# Antibody Fv variants against a HicA family toxin

Target (addiction module toxin, HicA family): MSSRLPRVSATEVIKVLEKIGFALSRQSGSHKIYKNAEGRRVTMPYHGNTILKLKTFKSILSDAGLTIEEFIELLKSS

Starting Fv: VH: QVQLVQSGAEVKKPGASVKVSCKAFGYDFLDYGIHWVRQAPGQGLEWVGWILPILGRTNYAQKFQGRVTMTRDTSISTAYMELSRLRSDDTAVYYCARSKNPLRGADIWGQGTMVTVSS VL: DIQMTQSPSSVSASVGDRVTIACRASESVENSLNWYQQRPGKAPQLLIYAASNLQSGVPSRFSGSGSGTDFTLTINSLQPEDFATYYCQQNLSPPLTFGGGTKLEIK

Predicted structure:
Amino acid sequence: MSSRLPRVSATEVIKVLEKIGFALSRQSGSHKIYKNAEGRRVTMPYHGNTILKLKTFKSILSDAGLTIEEFIELLKSS
Amino acid sequence: QVQLVQSGAEVKKPGASVKVSCKAFGYDFLDYGIHWVRQAPGQGLEWVGWILPILGRTNYAQKFQGRVTMTRDTSISTAYMELSRLRSDDTAVYYCARSKNPLRGADIWGQGTMVTVSS
Amino acid sequence: DIQMTQSPSSVSASVGDRVTIACRASESVENSLNWYQQRPGKAPQLLIYAASNLQSGVPSRFSGSGSGTDFTLTINSLQPEDFATYYCQQNLSPPLTFGGGTKLEIK
Repeated sequence: MSSRLPRVSATEVIKVLEKIGFALSRQSGSHKIYKNAEGRRVTMPYHGNTILKLKTFKSILSDAGLTIEEFIELLKSS
Repeated sequence: QVQLVQSGAEVKKPGASVKVSCKAFGYDFLDYGIHWVRQAPGQGLEWVGWILPILGRTNYAQKFQGRVTMTRDTSISTAYMELSRLRSDDTAVYYCARSKNPLRGADIWGQGTMVTVSS
Repeated sequence: DIQMTQSPSSVSASVGDRVTIACRASESVENSLNWYQQRPGKAPQLLIYAASNLQSGVPSRFSGSGSGTDFTLTINSLQPEDFATYYCQQNLSPPLTFGGGTKLEIK
């Protein structure tokens, strides 16, 4: 059965990104740029505890190289 | 204390494979990437690749692509590097090292594993 | 691949001297540049990360500077334990290449 997309905040997504080796590289206004050792880049529209739009969340997962299942497991392990 | 402890020295013939282990102590193995770096006798450092233990995701230097496999066993906090189809110029000390993220270097290194490839 | 060129390949110096080691990248690595010290028979040890940040536990006589393609490691007032080989490494983009090393020897 396919997993449902969770409703998550920017803060929750950043926590997961950090677990898989991303770090804040640059901040420009309300956007944060995260990079990892593979050279992947994720642009995070940061609005505190606000829940990310699903389209934005899907784009972030793709840029990070994460499946929904991997993200859910990483979110739970914290 | 935080440390990485590697398996002992290996002597192999050309064409064989070697698998070196790297066991983590004193920290959460899933929080750090593991790099593999080698050093031929009297030579400099050469990056082989890395593994992200939490996902098992890897990246190999192109030179080793197809001959190297990096794995881990999260239940025993151990990373592995296997190098196949060995040749004499693979003779080197192989190090594992951890790094937190791309803004940091490798802060803890294993003691090194000498791999000698000779006929 | 990003090539890292170190100079000099070796340097002779006395205790108390100031030594400067250079590292040049074939293309910009921004500030993603680390410096390592390797004593004979030992694993490398991290000295400097992100071009200029001193790793915890490293003496303040070590400093790093530069960005883009040109980087410098400086050692002020050399101590006997500083005689070792020094490597730069870029960690912006795989493969995470090292410089060829600079051997620092007693004069």

The site took in the target's helical residues Glu18 to Ile20, Glu70 and Leu74, the stretch from Gly21 to Ser25, and Ala64 to Leu66. It also included Lys35 to Arg40, where a loop at Ala37 and Glu38 joined two strands. Binder residues below carry VH or VL, and all others are the target's. Numbering is sequential along each chain. Every structure and binding outcome here was computed, and none was measured.

Round 1. The first swaps were VH L55R and VL E30W. VH Leu55 had rested against Ile20 and Glu70, while VL Glu30 had formed a salt bridge with Lys35. The pair gave a predicted loss, leaving the starting Fv as the working design. The variant could not be placed reliably. Removing either the hydrophobic contact or the charge pair may have been responsible.

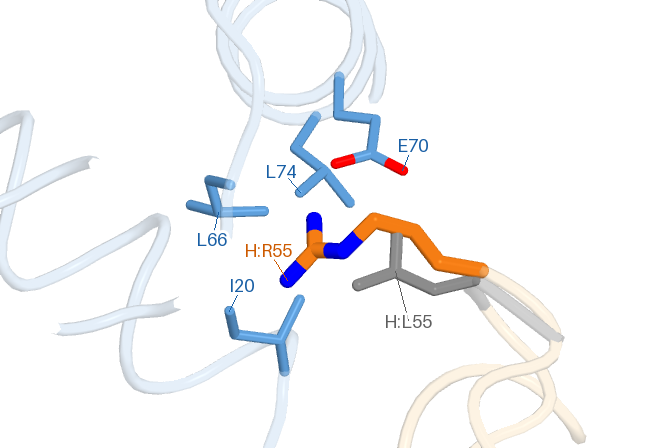
VH L55R laid onto the earlier pose, with the old side chain gray, the new one orange, and target Ile20, Leu66, Glu70 and Leu74 blue. Here and below, any dashes link polar atoms that lie close in one sampled model; a bond that most other predictions lack is treated as absent in the text.

Round 2. VL P94F replaced a proline that lay against Ala37 and Glu38. A predicted gain made this the working design. The phenylalanine kept both contacts and added a backbone-to-backbone hydrogen bond with Ala37, plausibly using the amide hydrogen that proline lacks. The pose shifted: VH Trp50 left the target loop, VH Leu55 reached Leu74, and VH Arg57 paired with Glu70.

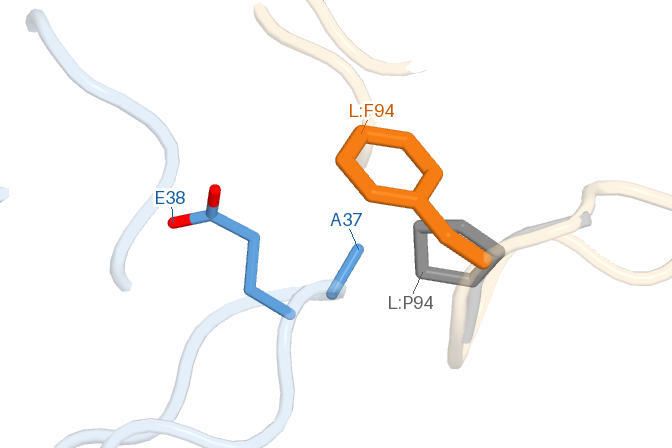
VL P94F beside Ala37 and Glu38, with the old binder laid onto the new pose.

Round 3. VL N91G and VL S93I came together. The asparagine had no consistent partner, and the serine only grazed Ala37. The swaps were expected to help, and both were carried forward. VL Gly91 brushed Ala37, while VL Ile93 lightly touched Ala37, Glu38 and Gly39. Salt bridges seen at the start returned, from VH Arg57 to Glu38 and from VL Glu30 to Lys35. CDR-L3 may have sat better, though this round could not divide the credit.

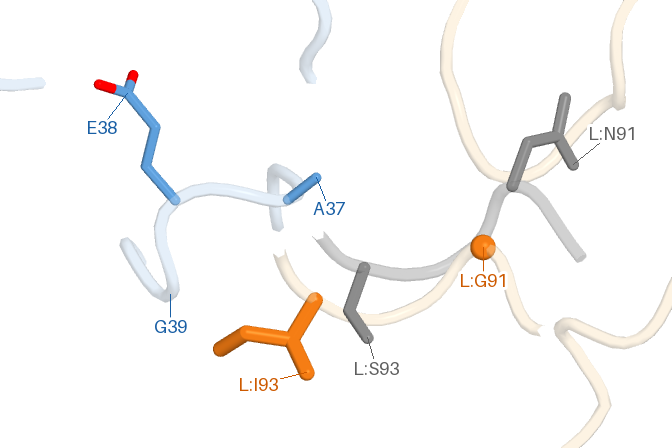
VL N91G and S93I near Ala37, Glu38 and Gly39.

Round 4. VL I93L and VL F94M changed the isoleucine that skimmed Ala37 to Gly39 and the ring that lay on Ala37 and Glu38. The result was a predicted loss. Leucine made the same light contacts, and methionine kept its hold on Ala37 but left Glu38. Poorer coverage of the loop was a possible cause, but neither swap was tested alone.

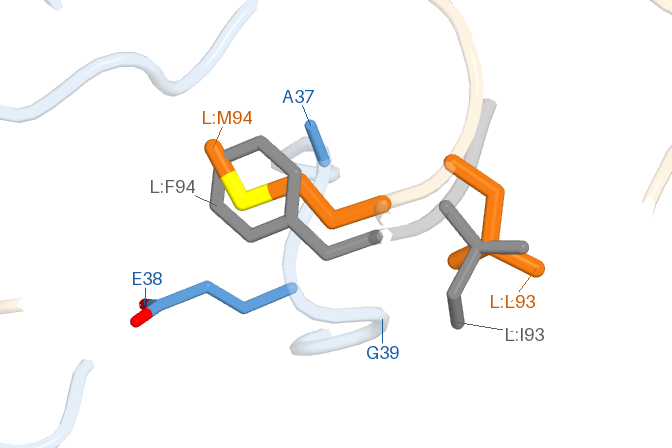
VL I93L and F94M with Ala37, Glu38 and Gly39.

Round 5. VL I93S put serine back where isoleucine had skimmed Ala37 to Gly39. This was expected to hurt. Serine reached only Ala37, and despite new CDR-H3 contacts, VH Leu55 lost Ile20 and VH Arg57 lost its bridge to Glu38. Because VL Gly91 stayed in place, the comparison suggested that isoleucine had a value of its own.

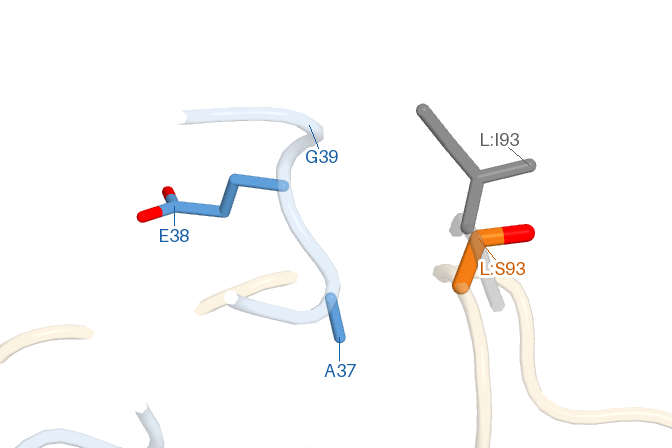
VL I93S next to Ala37, Glu38 and Gly39.

Round 6. VH R57W exchanged an arginine that bridged to Glu38 and Glu70 and hydrogen-bonded to the Gly65 backbone. Predicted binding was essentially unchanged, and the working design kept arginine. Tryptophan lay against Ile20, Leu66 and Glu70, with a hydrogen bond to Glu70, so packing apparently made up for the lost charge pairs. VH Leu55 lost Ile20 here too, so that change did not always signal a penalty.

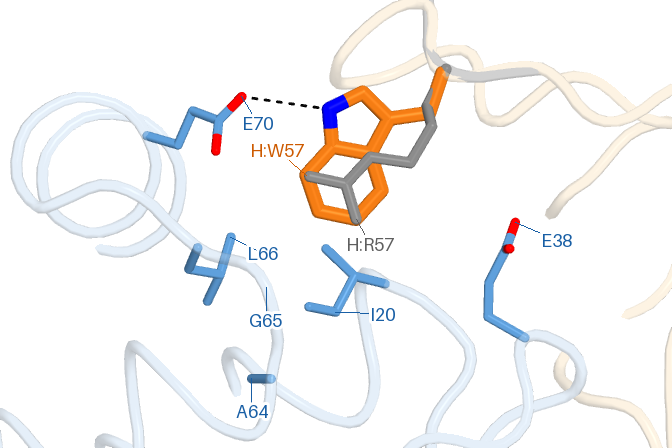
VH R57W among Ile20, Glu38, Ala64, Gly65, Leu66 and Glu70.

Round 7. VL E30Q neutralized the salt-bridge partner of Lys35. A predicted loss followed. Glutamine found no lasting contact, and the VH links from its positions 55 and 57 to target Ile20 and Glu38 also lapsed. Since glutamine is close to glutamate in size, the negative charge probably mattered.

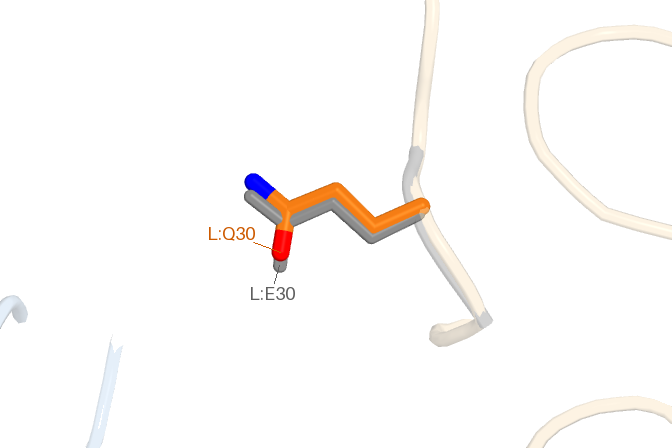
VL E30Q, with the old binder laid onto the new pose and no target residue near enough to draw.

Round 8. VH L55D was combined with VH R57K. The leucine had contacted Ile20 and Leu74, and the arginine Glu38, Glu70 and Gly65. The predicted loss was large, and no dependable pose emerged. Aspartate would plausibly suit a hydrophobic patch beside Glu70 poorly, and lysine offers fewer hydrogen bonds than arginine, but their effects were not separated.

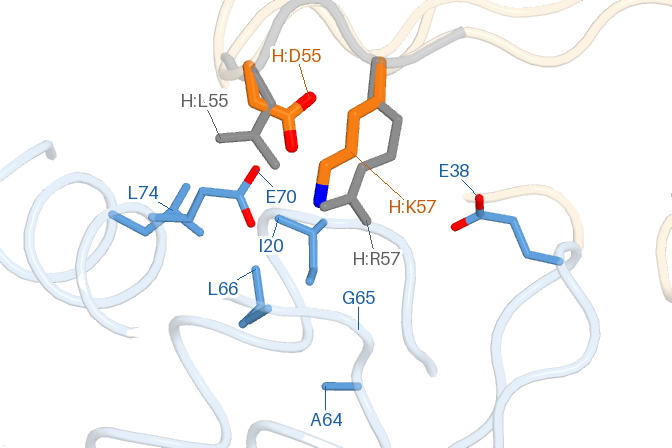
VH L55D and R57K laid onto the earlier pose near Ile20, Glu38, Gly65, Glu70 and Leu74.

Round 9. VL F94L put leucine in place of the ring on Ala37 and Glu38. The swap was expected to hurt badly. The Ala37 packing and backbone bond survived, but Glu38 lost both this position's contact and its bridge to VH Arg57. A flat ring seemed to fit the loop better, although the contacts did not explain the size of the loss.

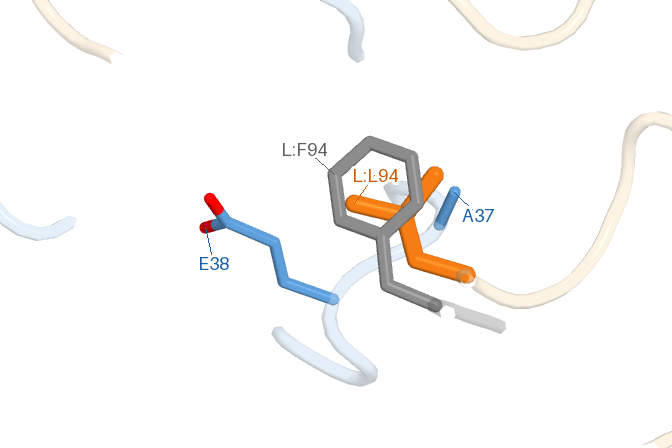
VL F94L against Ala37 and Glu38.

Round 10. VH L52V shortened a side chain that leaned on Ile20. It registered as a predicted loss. Valine still met Ile20, while VH Arg57 lost its Glu38 bridge. The shorter, beta-branched residue may have seated CDR-H2 differently, but its own contacts gave no clear reason.

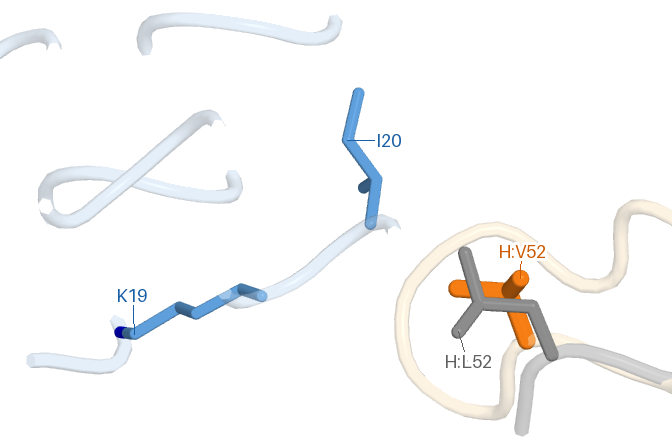
VH L52V beside Lys19 and Ile20.

Round 11. VL F94Y added a hydroxyl to the ring that covered Ala37 and Glu38. This was expected to hurt. Tyrosine kept the local contacts, but the pose moved. VH Asp31 and VH Asn101 gained hydrogen bonds to Ser78 and Glu18, respectively, while the bridges to Glu38 and Lys35 broke. Accommodating the hydroxyl may have displaced the Fv.

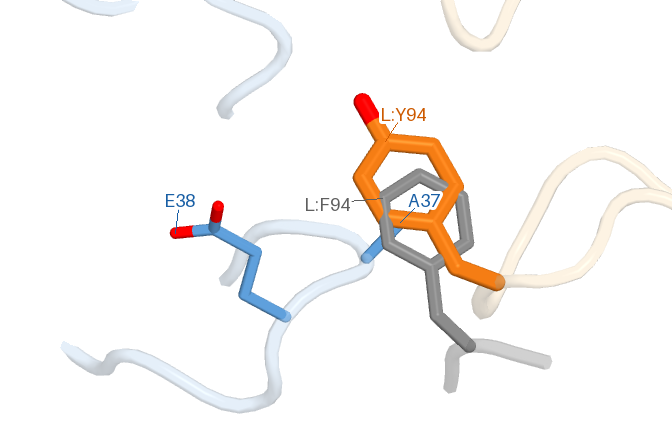
VL F94Y with Ala37 and Glu38.

Round 12. VH N101S and VL I93Y replaced an asparagine resting on Gly21 and the isoleucine alongside Ala37 to Gly39. Together they brought a large predicted loss. Serine only grazed Glu18 and Gly21, and tyrosine only Ala37. Both binder loops may have fitted less closely, and neither swap could be blamed alone.

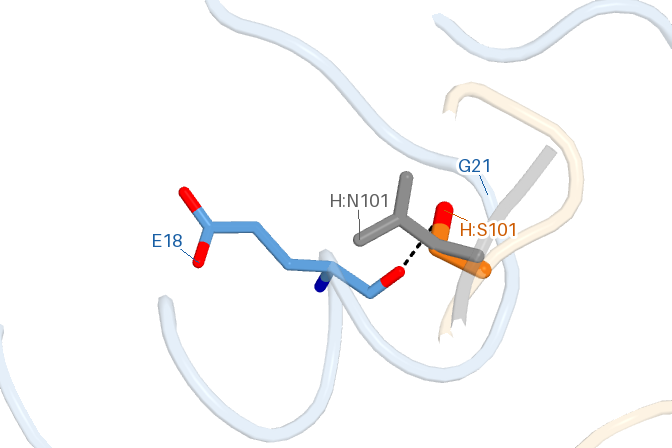
VH N101S near Glu18 and Gly21, with the old binder laid onto the new pose.

Round 13. VH L52E placed an acid where leucine had met Ile20. The outcome was a predicted loss. Glutamate left Ile20 and merely brushed Lys19, without a salt bridge, and VH Leu55 also came off Ile20. Taken with the valine result, this suggested a need for both leucine's hydrophobicity and its reach.

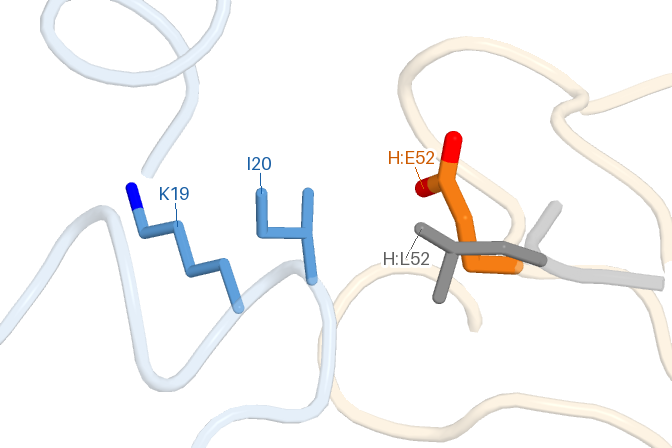
VH L52E next to Lys19 and Ile20.

Round 14. VL I93K introduced a positive charge where isoleucine had lightly touched Ala37 to Gly39. Predicted binding suffered. Lysine grazed Ala37 without pairing with Glu38, and the existing bridges to Glu38 and Lys35 disappeared. As with serine, the polar side chain may have supported this edge of the interface less well than isoleucine.

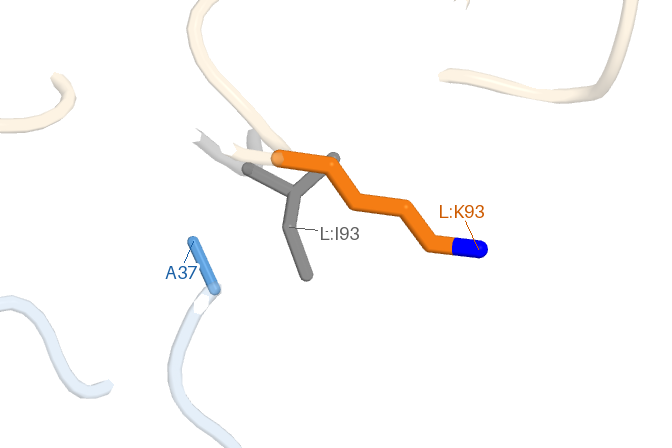
VL I93K by Ala37, with the old binder laid onto the new pose.

Round 15. VH P102I replaced a CDR-H3 proline that sat against Ala37. The predicted gain was large, and the swap entered the working design. Isoleucine spread across Lys35, Asn36 and Ala37. VH Trp50 regained Glu38, although VH Leu55 left Leu74. The larger hydrophobic side chain probably covered strand surface that proline had left exposed.

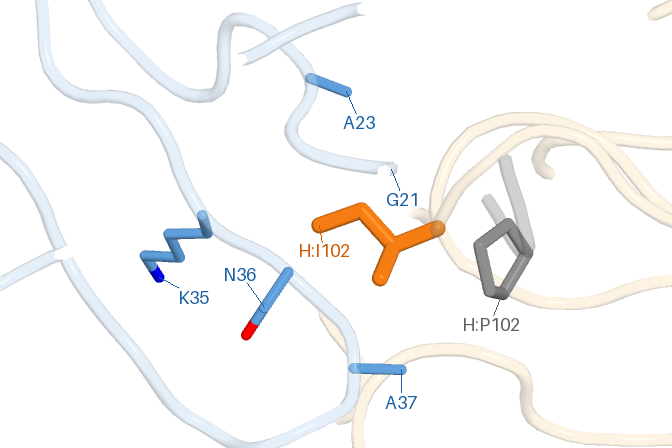
VH P102I among Gly21, Ala23, Lys35, Asn36 and Ala37.

Round 16. VL F94V substituted valine for the ring on Ala37 and Glu38. It was expected to hurt and was not kept. Like methionine and leucine, valine held the Ala37 packing and backbone bond but missed Glu38, again suggesting that the ring contributed beyond that bond.

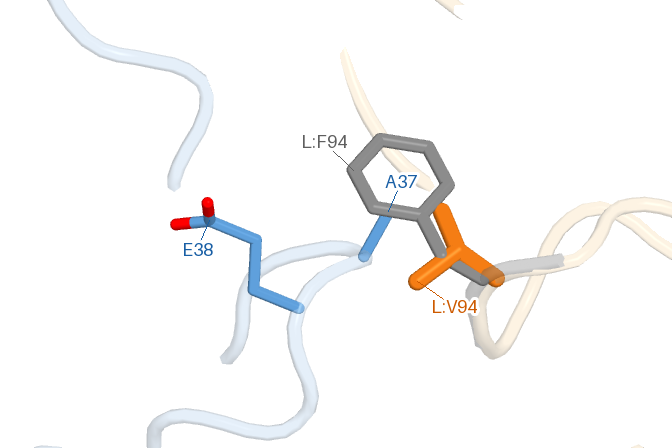
VL F94V beside Ala37 and Glu38.

The best design overall came from round 15. It carried VH P102I with VL N91G, S93I and P94F, and showed a large predicted gain over the start, with a confidently modelled interface.

Final Fv: VH: QVQLVQSGAEVKKPGASVKVSCKAFGYDFLDYGIHWVRQAPGQGLEWVGWILPILGRTNYAQKFQGRVTMTRDTSISTAYMELSRLRSDDTAVYYCARSKNILRGADIWGQGTMVTVSS VL: DIQMTQSPSSVSASVGDRVTIACRASESVENSLNWYQQRPGKAPQLLIYAASNLQSGVPSRFSGSGSGTDFTLTINSLQPEDFATYYCQQGLIFPLTFGGGTKLEIK

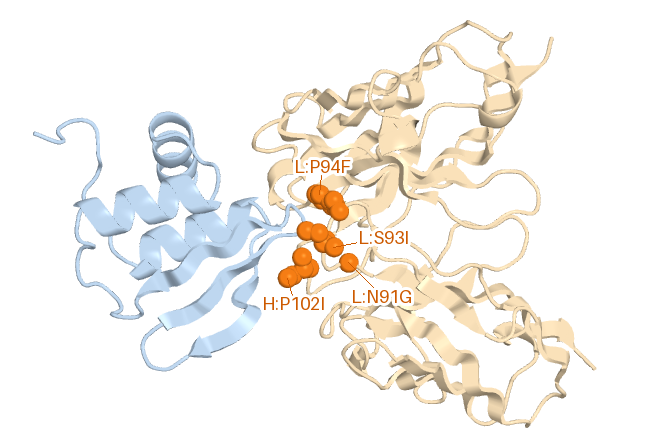
The final complex, with the target pale blue, the binder pale orange, and side chains that differ from the start as orange spheres.

The predictions favored close hydrophobic coverage of Lys35 to Gly39. That meant isoleucine at VH 102, isoleucine at VL 93, and phenylalanine at VL 94, which combined a backbone bond to Ala37 with contact on Glu38. VL Gly91 was retained but never tested alone. Around Ile20, they favored leucines at VH 52 and VH 55, though the evidence for the latter came only from paired swaps. They also favored an acid at VL 30 facing Lys35, while VH 57 accepted either arginine's salt bridges or tryptophan's packing.

The predictions argued against charge or a shorter side chain at VH 52, neutralizing VL 30, and serine or lysine at VL 93. Charge at VH 55 was also suspect. At VL 94, proline, leucine, valine and even tyrosine were all expected to bind less well than phenylalanine.